# Tuning a helical minibinder, side chain by side chain

The target is a thiamine-binding protein domain-containing protein from Actinomycetota.

Target sequence: MQRVEFTIEPFVEAAPGDHVTAPVDALRSLGFDVDVGPFGSSCTVASDRVGDVVAAISRIAVAHGATHINIDIVAVDE

Starting binder: SREAIEEQARVVRRFKAMERKYRRRARQAGPEALEAIADEMLREFAEILEEARRIFSPSLLEAMIEEGREFYEEILARMNQ

Modelled complex:
């Protein structure tokens, strides 16, 4: 399993724009359990699904005007 | 307000970078080092909070304080693993 943590700017307190909500919605539509917090989002995924997750986050956030994306991927024990 | 948004984003990036650094150190440490790692994290967190107090709304500052507290507990919880 891999923990994928991501942050997408611009940062907007309390009212995230499409650059945040669209990637999250897309990941949830693919069946990933995304935890959205005030300072970023995360999901834990099977290792062979990480490429799809990163592609969805980066492609969709950029298409919706993201100016800075940070993605952190860490192997985790189940 | 754009300048304020950009300053907030920079502080959030600093906070998330702190979490990543100390999560990595805690994962690699033996149980006997975890209290020292958690204490070091709190010192860096205090510096970030000083900057956040100047630019965050009260509700956003409270959210960061709560997440930092939960993260401190996350580090210490590894002592029981």
């Amino acid at each position: 399993m891999q923990r994928v943590e991501f942050t997408i700017e611009p940062f907007v307190e309390a009212a995230p724009g499409d650059h945040v909500t669209a990637p999250v919605d897309a990941l949830r539509s693919l069946g990933f359990d995304v935890d959205v917090g005030p300072f970023g989002s995360s999901c834990t995924v099977a290792s062979d699904r990480v490429g799809d997750v990163v592609a969805a986050i980066s492609r969709i956030a950029v298409a919706h005007g993201a100016t800075h994306i940070n993605i952190d991927i860490v192997a985790v024990d189940e | 307000s754009r300048e304020a948004i950009e300053e907030q984003a920079r502080v959030v990036r600093r906070f998330k970078a702190m979490e990543r650094k100390y999560r990595r150190r805690a994962r690699q440490a033996g149980p006997e080092a975890l209290e020292a790692i958690a204490d070091e994290m709190l010192r860096e967190f205090a510096e970030i909070l000083e900057e956040a107090r100047r630019i965050f709304s009260p509700s956003l500052l409270e959210a960061m304080i709560e997440e930092g507290r939960e993260f401190y507990e996350e580090i210490l919880a590894r002592m029981n693993q």

All structures and outcomes here are computed rather than measured, with each effect judged by comparing predicted interfaces.

## 1. Arg53 to Lys

Once Arg53 becomes Lys, the binder is predicted to grip the target about as tightly as before. Neither side chain at this position in the binder's second helix makes steady contact with the target. The starting sequence remains the working design.

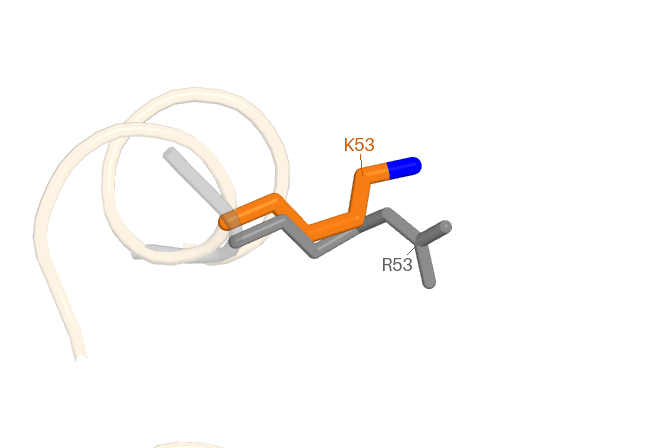
Arg53 to Lys, with the old side chain gray and the new one orange; target residues, blue in other close-ups, are too distant to appear. The close-ups each come from a single predicted structure, whose polar contacts are dashed; some don't hold up in repeat predictions, and the text doesn't count them.

## 2. Arg20 to His and Leu60 to His

If both histidines were introduced, predicted binding would probably be compromised. In the first helix, Arg20 forms a salt bridge with target Glu5 and a hydrogen bond to target Asn70; His20 reduces the bridge to a hydrogen bond and loses Asn70. In the third helix, His60 gains hydrogen bonds to target Glu13 but gives up leucine's packing against target Phe11. Either substitution could be responsible.

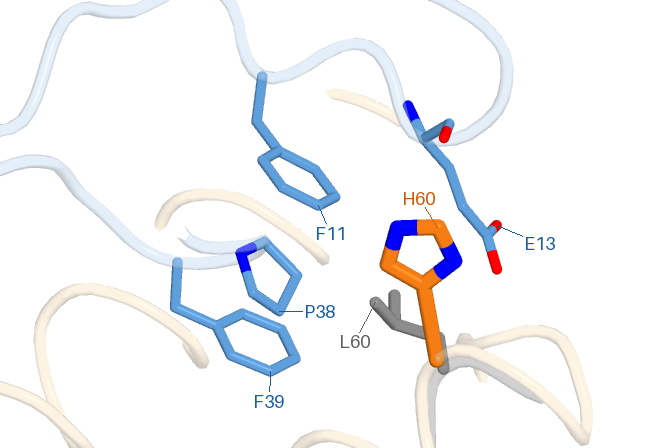
Leu60 to His, with target Phe11, Glu13, Pro38 and Phe39.

## 3. Ala63 to Trp

Replacing Ala63 with Trp is expected to weaken binding. Both residues rest against target Pro38 and Phe39, so the large ring finds no new partner, while binder Phe15 loses touch with Phe39. The extra bulk may crowd this patch.

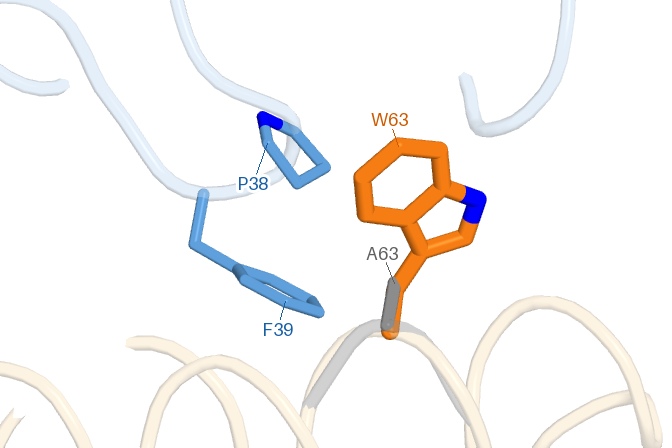
Ala63 to Trp, beside target Pro38 and Phe39.

## 4. Arg20 to Gln and Glu67 to Leu

With these substitutions, the modelled grip is looser than the working design's. Leu67, in the third helix, packs against target Pro38 and Phe39, which glutamate only grazes. Neutral Gln20, however, loses the links to target Glu5 and Asn70, and some packing elsewhere disappears. Binder Arg23 picks up a salt bridge to Glu5, but the gains apparently fall short.

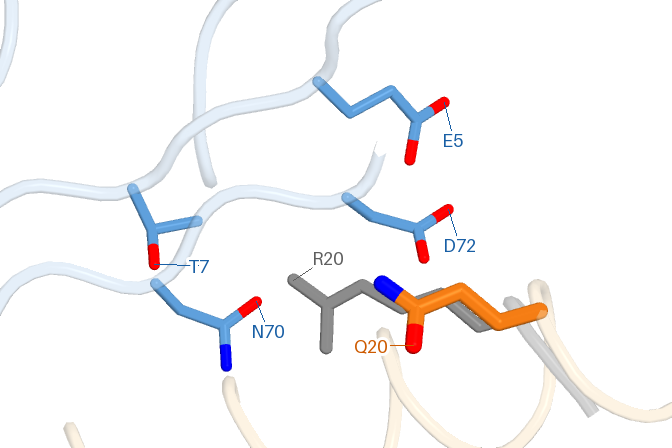
Arg20 to Gln, with target Glu5, Thr7, Asn70 and Asp72.

## 5. Ala9 to Thr

If Ala9 became Thr, predicted binding would probably improve. Alanine, in the first helix, hardly reaches the target. Threonine packs against target Glu9 and hydrogen-bonds to the backbone of target Phe11, plausibly anchoring the helix to that loop. Binder Arg20 also gains a hydrogen bond to target Thr7. This mutant becomes the working design.

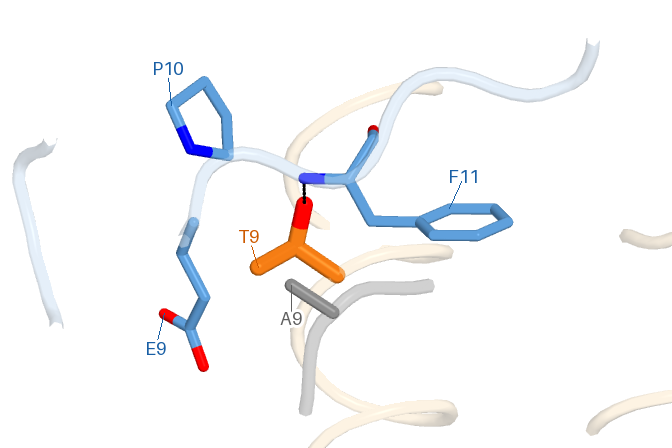
Ala9 to Thr, with target Glu9, Pro10 and Phe11.

## 6. Ile5 to Leu and Leu60 to Phe

Adding this pair is expected to make binding much weaker. Leu5 keeps isoleucine's contact with target Val12 and adds target Pro10, while Phe60 has the same partners as leucine. Elsewhere, binder Arg20 loses target Thr7 and Asn70, and binder Ala63 loses target Pro38. The new shapes may shift how the helices sit.

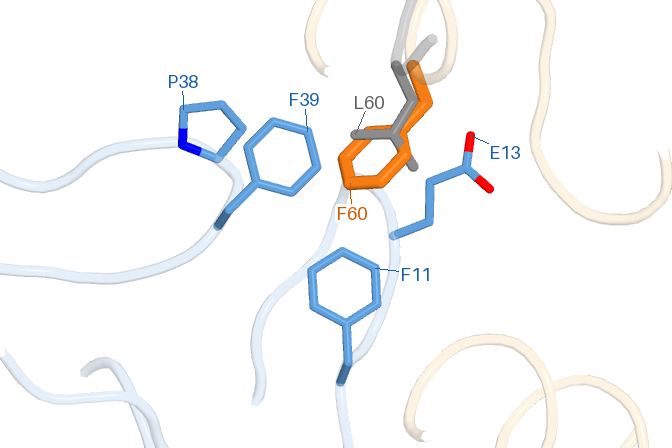
Leu60 to Phe, with target Phe11, Glu13, Pro38 and Phe39.

## 7. Arg13 to Pro

Once Arg13 becomes Pro, the binder is predicted to hold on far more loosely. A salt bridge with target Glu9 gives way to simple packing. Proline also lacks the backbone NH that a helix relies on, so it may distort the first helix, consistent with binder Arg20 losing target Thr7 and Asn70.

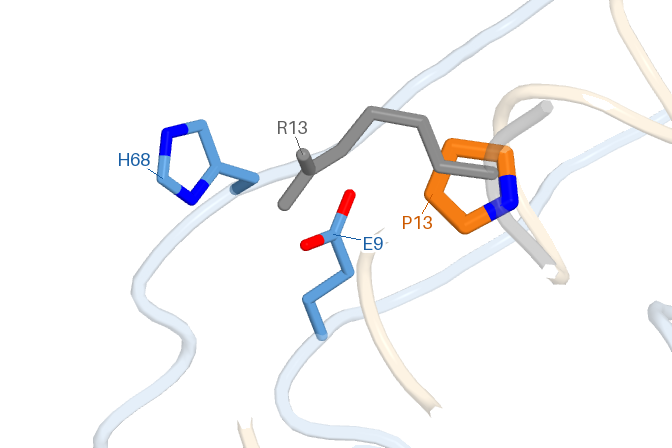
Arg13 to Pro, near target Glu9 and His68.

## 8. Thr9 to Ile and Leu60 to Met

If both substitutions were made, modelled binding would probably suffer badly. Isoleucine is branched like threonine but has no hydroxyl: it packs against target Glu9 and Pro10 without the hydrogen bond to target Phe11. Met60 also loses leucine's contact with Phe11, so either could contribute.

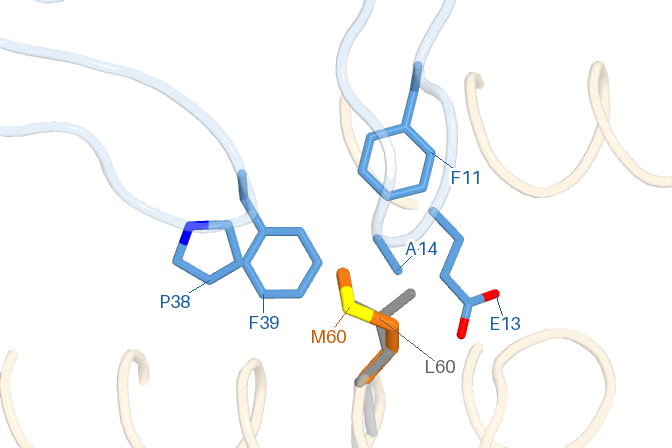
Leu60 to Met, with target Phe11, Glu13, Ala14, Pro38 and Phe39.

## 9. Lys16 to Thr and Arg27 to Asp

Making these first-helix substitutions is expected to weaken binding greatly. Thr16 keeps lysine's packing against target Thr7 and Phe39, but nearby binder Arg20 loses its bonds to target Glu5 and Thr7. The shorter Asp27 only brushes target Val74, which arginine lies against. The two effects cannot be separated here.

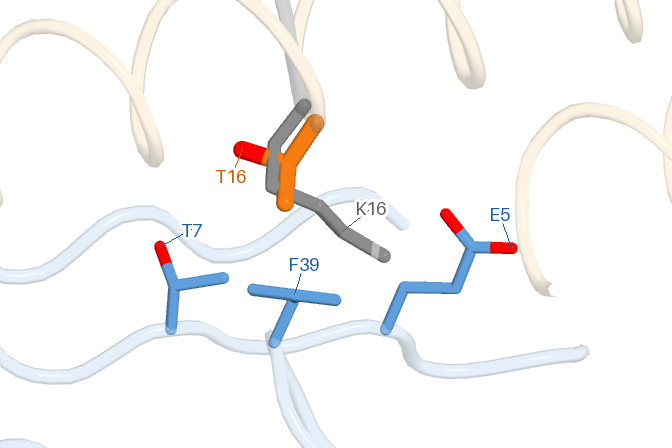
Lys16 to Thr, with target Glu5, Thr7 and Phe39.

## 10. Thr9 to Phe

With Phe in place of Thr9, the predicted grip is far looser. The ring covers target Glu9, Pro10 and Phe11, but the backbone hydrogen bond disappears, as do binder Arg20's contacts with target Thr7 and Asn70. Broader packing seems a poor trade for a small, well-placed hydroxyl.

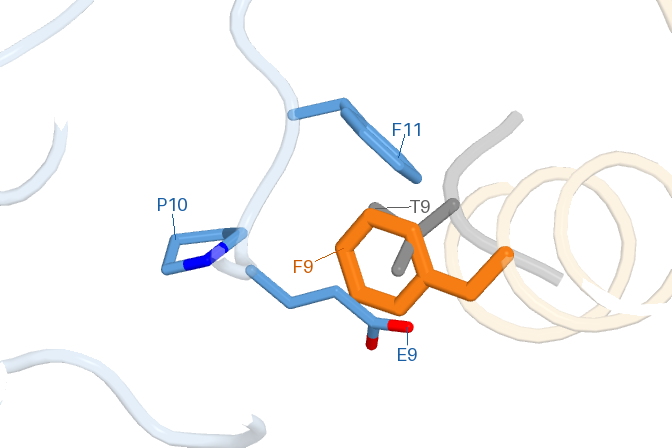
Thr9 to Phe, with target Glu9, Pro10 and Phe11.

## 11. Phe15 to Tyr and Arg27 to Phe

If this pair were introduced, computed binding would probably be compromised. Tyr15 loses phenylalanine's contact with target Phe39, perhaps because its hydroxyl fits poorly there. Phe27 gives up arginine's packing against target Val74 and merely skims target Ala75. Either loss could matter.

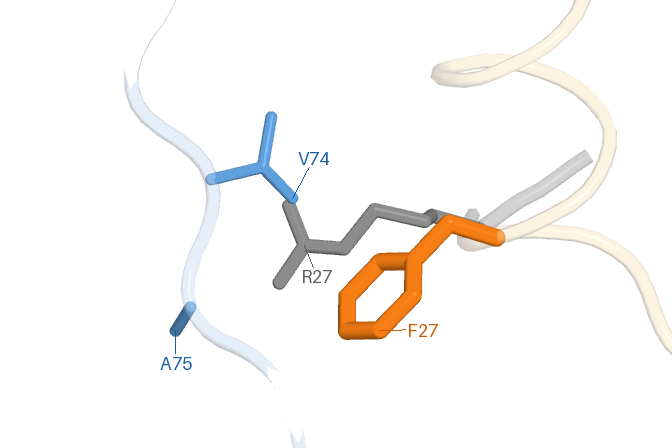
Arg27 to Phe, near target Val74 and Ala75.

## 12. Gln8 to Arg and Thr9 to Arg

Adding both arginines is expected to make binding much weaker. Arg8 loses glutamine's packing against target Phe11. Arg9 lies against target Pro10 and Phe11 but lacks threonine's backbone hydrogen bond, and binder Arg20 loses its bonds to target Glu5 and Thr7. This fits a preference for Thr9, though Arg8 may share the blame.

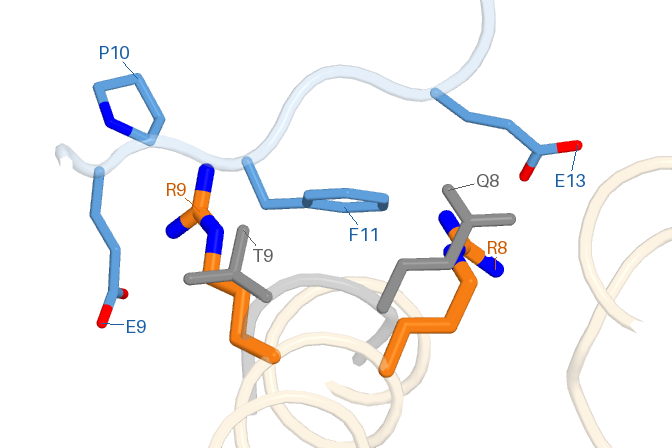
Thr9 to Arg and Gln8 to Arg, with target Glu9, Pro10, Phe11 and Glu13.

## 13. Lys16 to His

Once Lys16 becomes His, the binder is predicted to grip far more loosely. Histidine keeps the packing against target Thr7 and Phe39 and even hydrogen-bonds to the Phe39 backbone. The cost seems to fall on its binder neighbours: Phe15 loses target Phe39, and Arg20 loses its bonds to target Glu5 and Thr7.

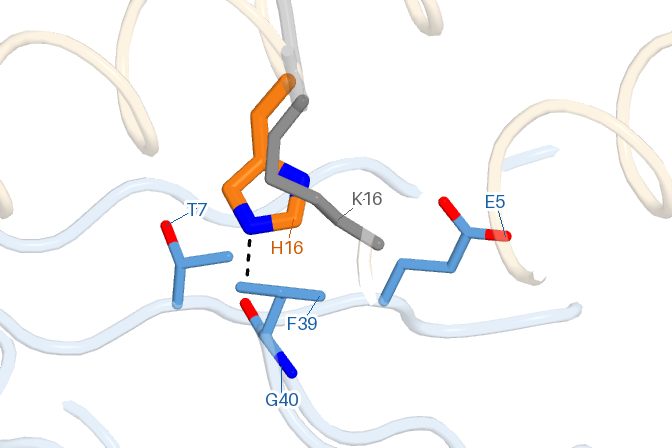
Lys16 to His, with target Glu5, Thr7, Phe39 and Gly40.

## 14. Ile5 to Phe

If Ile5 became Phe, predicted binding would probably suffer. Near the start of the first helix, the ring keeps isoleucine's contact with target Val12 and adds target Pro10 and Phe11. The contacts do not explain the decline.

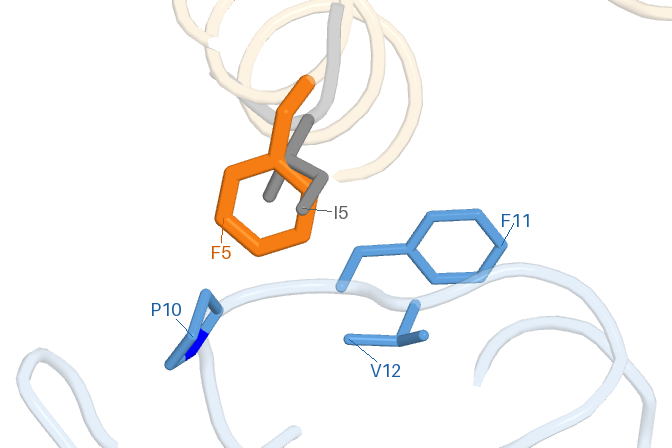
Ile5 to Phe, with target Pro10, Phe11 and Val12.

## 15. Gln8 to Ala and Leu60 to Ala

Trimming both residues to alanine is expected to weaken binding. Ala8 still meets target Phe11, whereas Ala60 loses target Phe11 and Phe39, and binder Phe15 also parts from Phe39. The missing hydrophobic bulk at position 60 is the likelier cause.

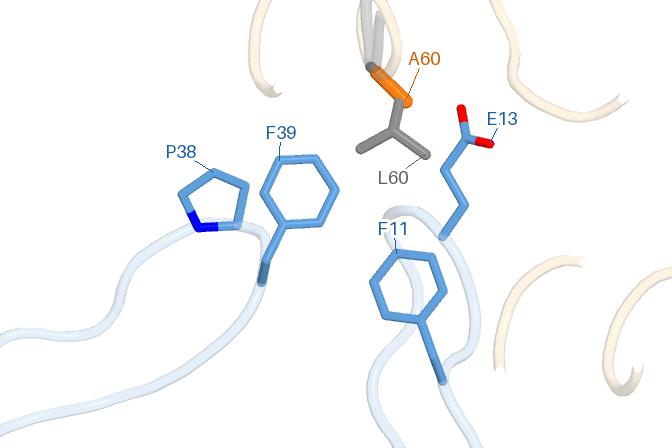
Leu60 to Ala, with target Phe11, Glu13, Pro38 and Phe39.

## 16. Ser59 to Asp

With Asp replacing Ser59, the modelled grip about matches the working design's. Serine, in the third helix, only grazes target Glu13, and aspartate has no lasting target contact, so there seems little to lose. The working design keeps Ser59.

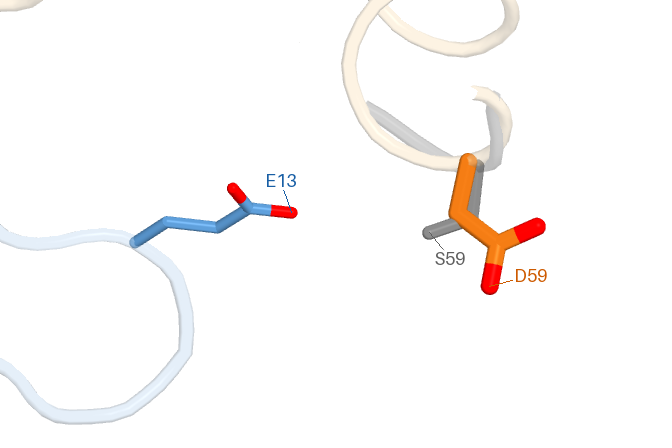
Ser59 to Asp, near target Glu13.

## 17. Lys16 to Asn

If Lys16 became Asn, predicted binding would probably be compromised. Asparagine stays against target Thr7 but trades packing with target Phe39 for a hydrogen bond to its backbone. As with Thr16 and His16, binder Arg20 loses its bonds to target Glu5 and Thr7, suggesting that lysine helps keep it in place.

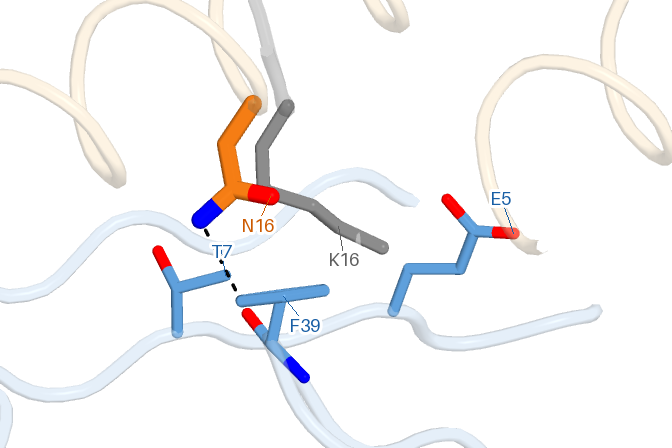
Lys16 to Asn, with target Glu5, Thr7 and Phe39.

## 18. Gln8 to Ala and Arg23 to Leu

Adding these substitutions is expected to make binding tighter. Ala8 preserves the contact with target Phe11. Leu23 scarcely reaches target Val74, but it removes a positive charge close to target Arg3, and binder Phe56 now packs against target Phe39. Relief of repulsion is a plausible reason, though neither substitution is tested alone. Both join the working design.

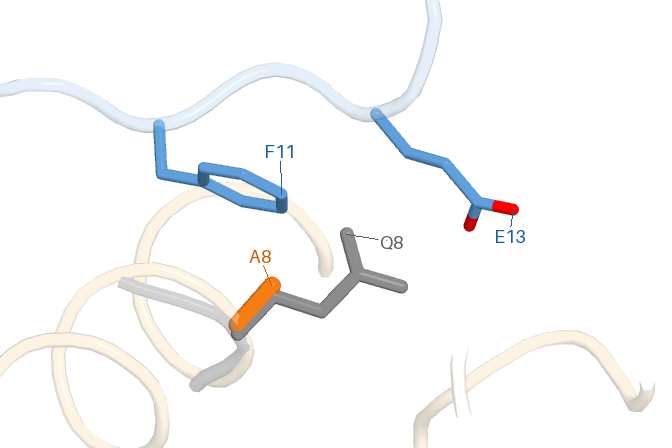
Gln8 to Ala, with target Phe11 and Glu13.

## What this target wants from a binder

The best design carries Gln8 to Ala, Ala9 to Thr and Arg23 to Leu. It is predicted to bind far better than the starting binder, with a confidently modelled interface.

Final binder: SREAIEEATRVVRRFKAMERKYLRRARQAGPEALEAIADEMLREFAEILEEARRIFSPSLLEAMIEEGREFYEEILARMNQ

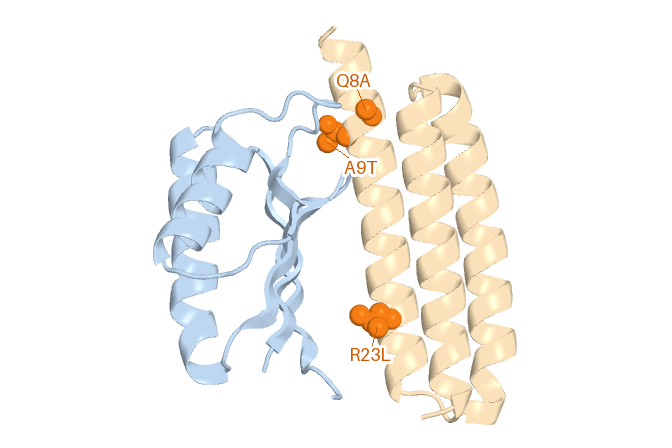
The final complex, with the target pale blue, the binder pale orange and side chains that differ from the start as orange spheres.

The predictions favor a first helix with well-placed polar groups. Thr9 offers a small hydrogen-bonding side chain to the backbone of target Phe11. Arg13 and Arg20 supply long, positive side chains for target Glu9 and Glu5, with Lys16 apparently supporting Arg20. In the final model, Arg27 also bridges to target Asp77.

Around target Phe11 and Phe39, they favor fitted hydrophobic packing from binder Val12, Phe15, Leu60, Ala63 and Met64. Alanine beats tryptophan at position 63, and leucine looks preferable at 60, although its replacements all come paired with other substitutions.

They argue against proline within the first helix, large rings at binder positions 5, 9 and 63, and possibly positive charge near target Arg3. Extra contacts tend not to pay in these models when they cost the binder its Thr9 hydrogen bond or its Arg20 salt bridge.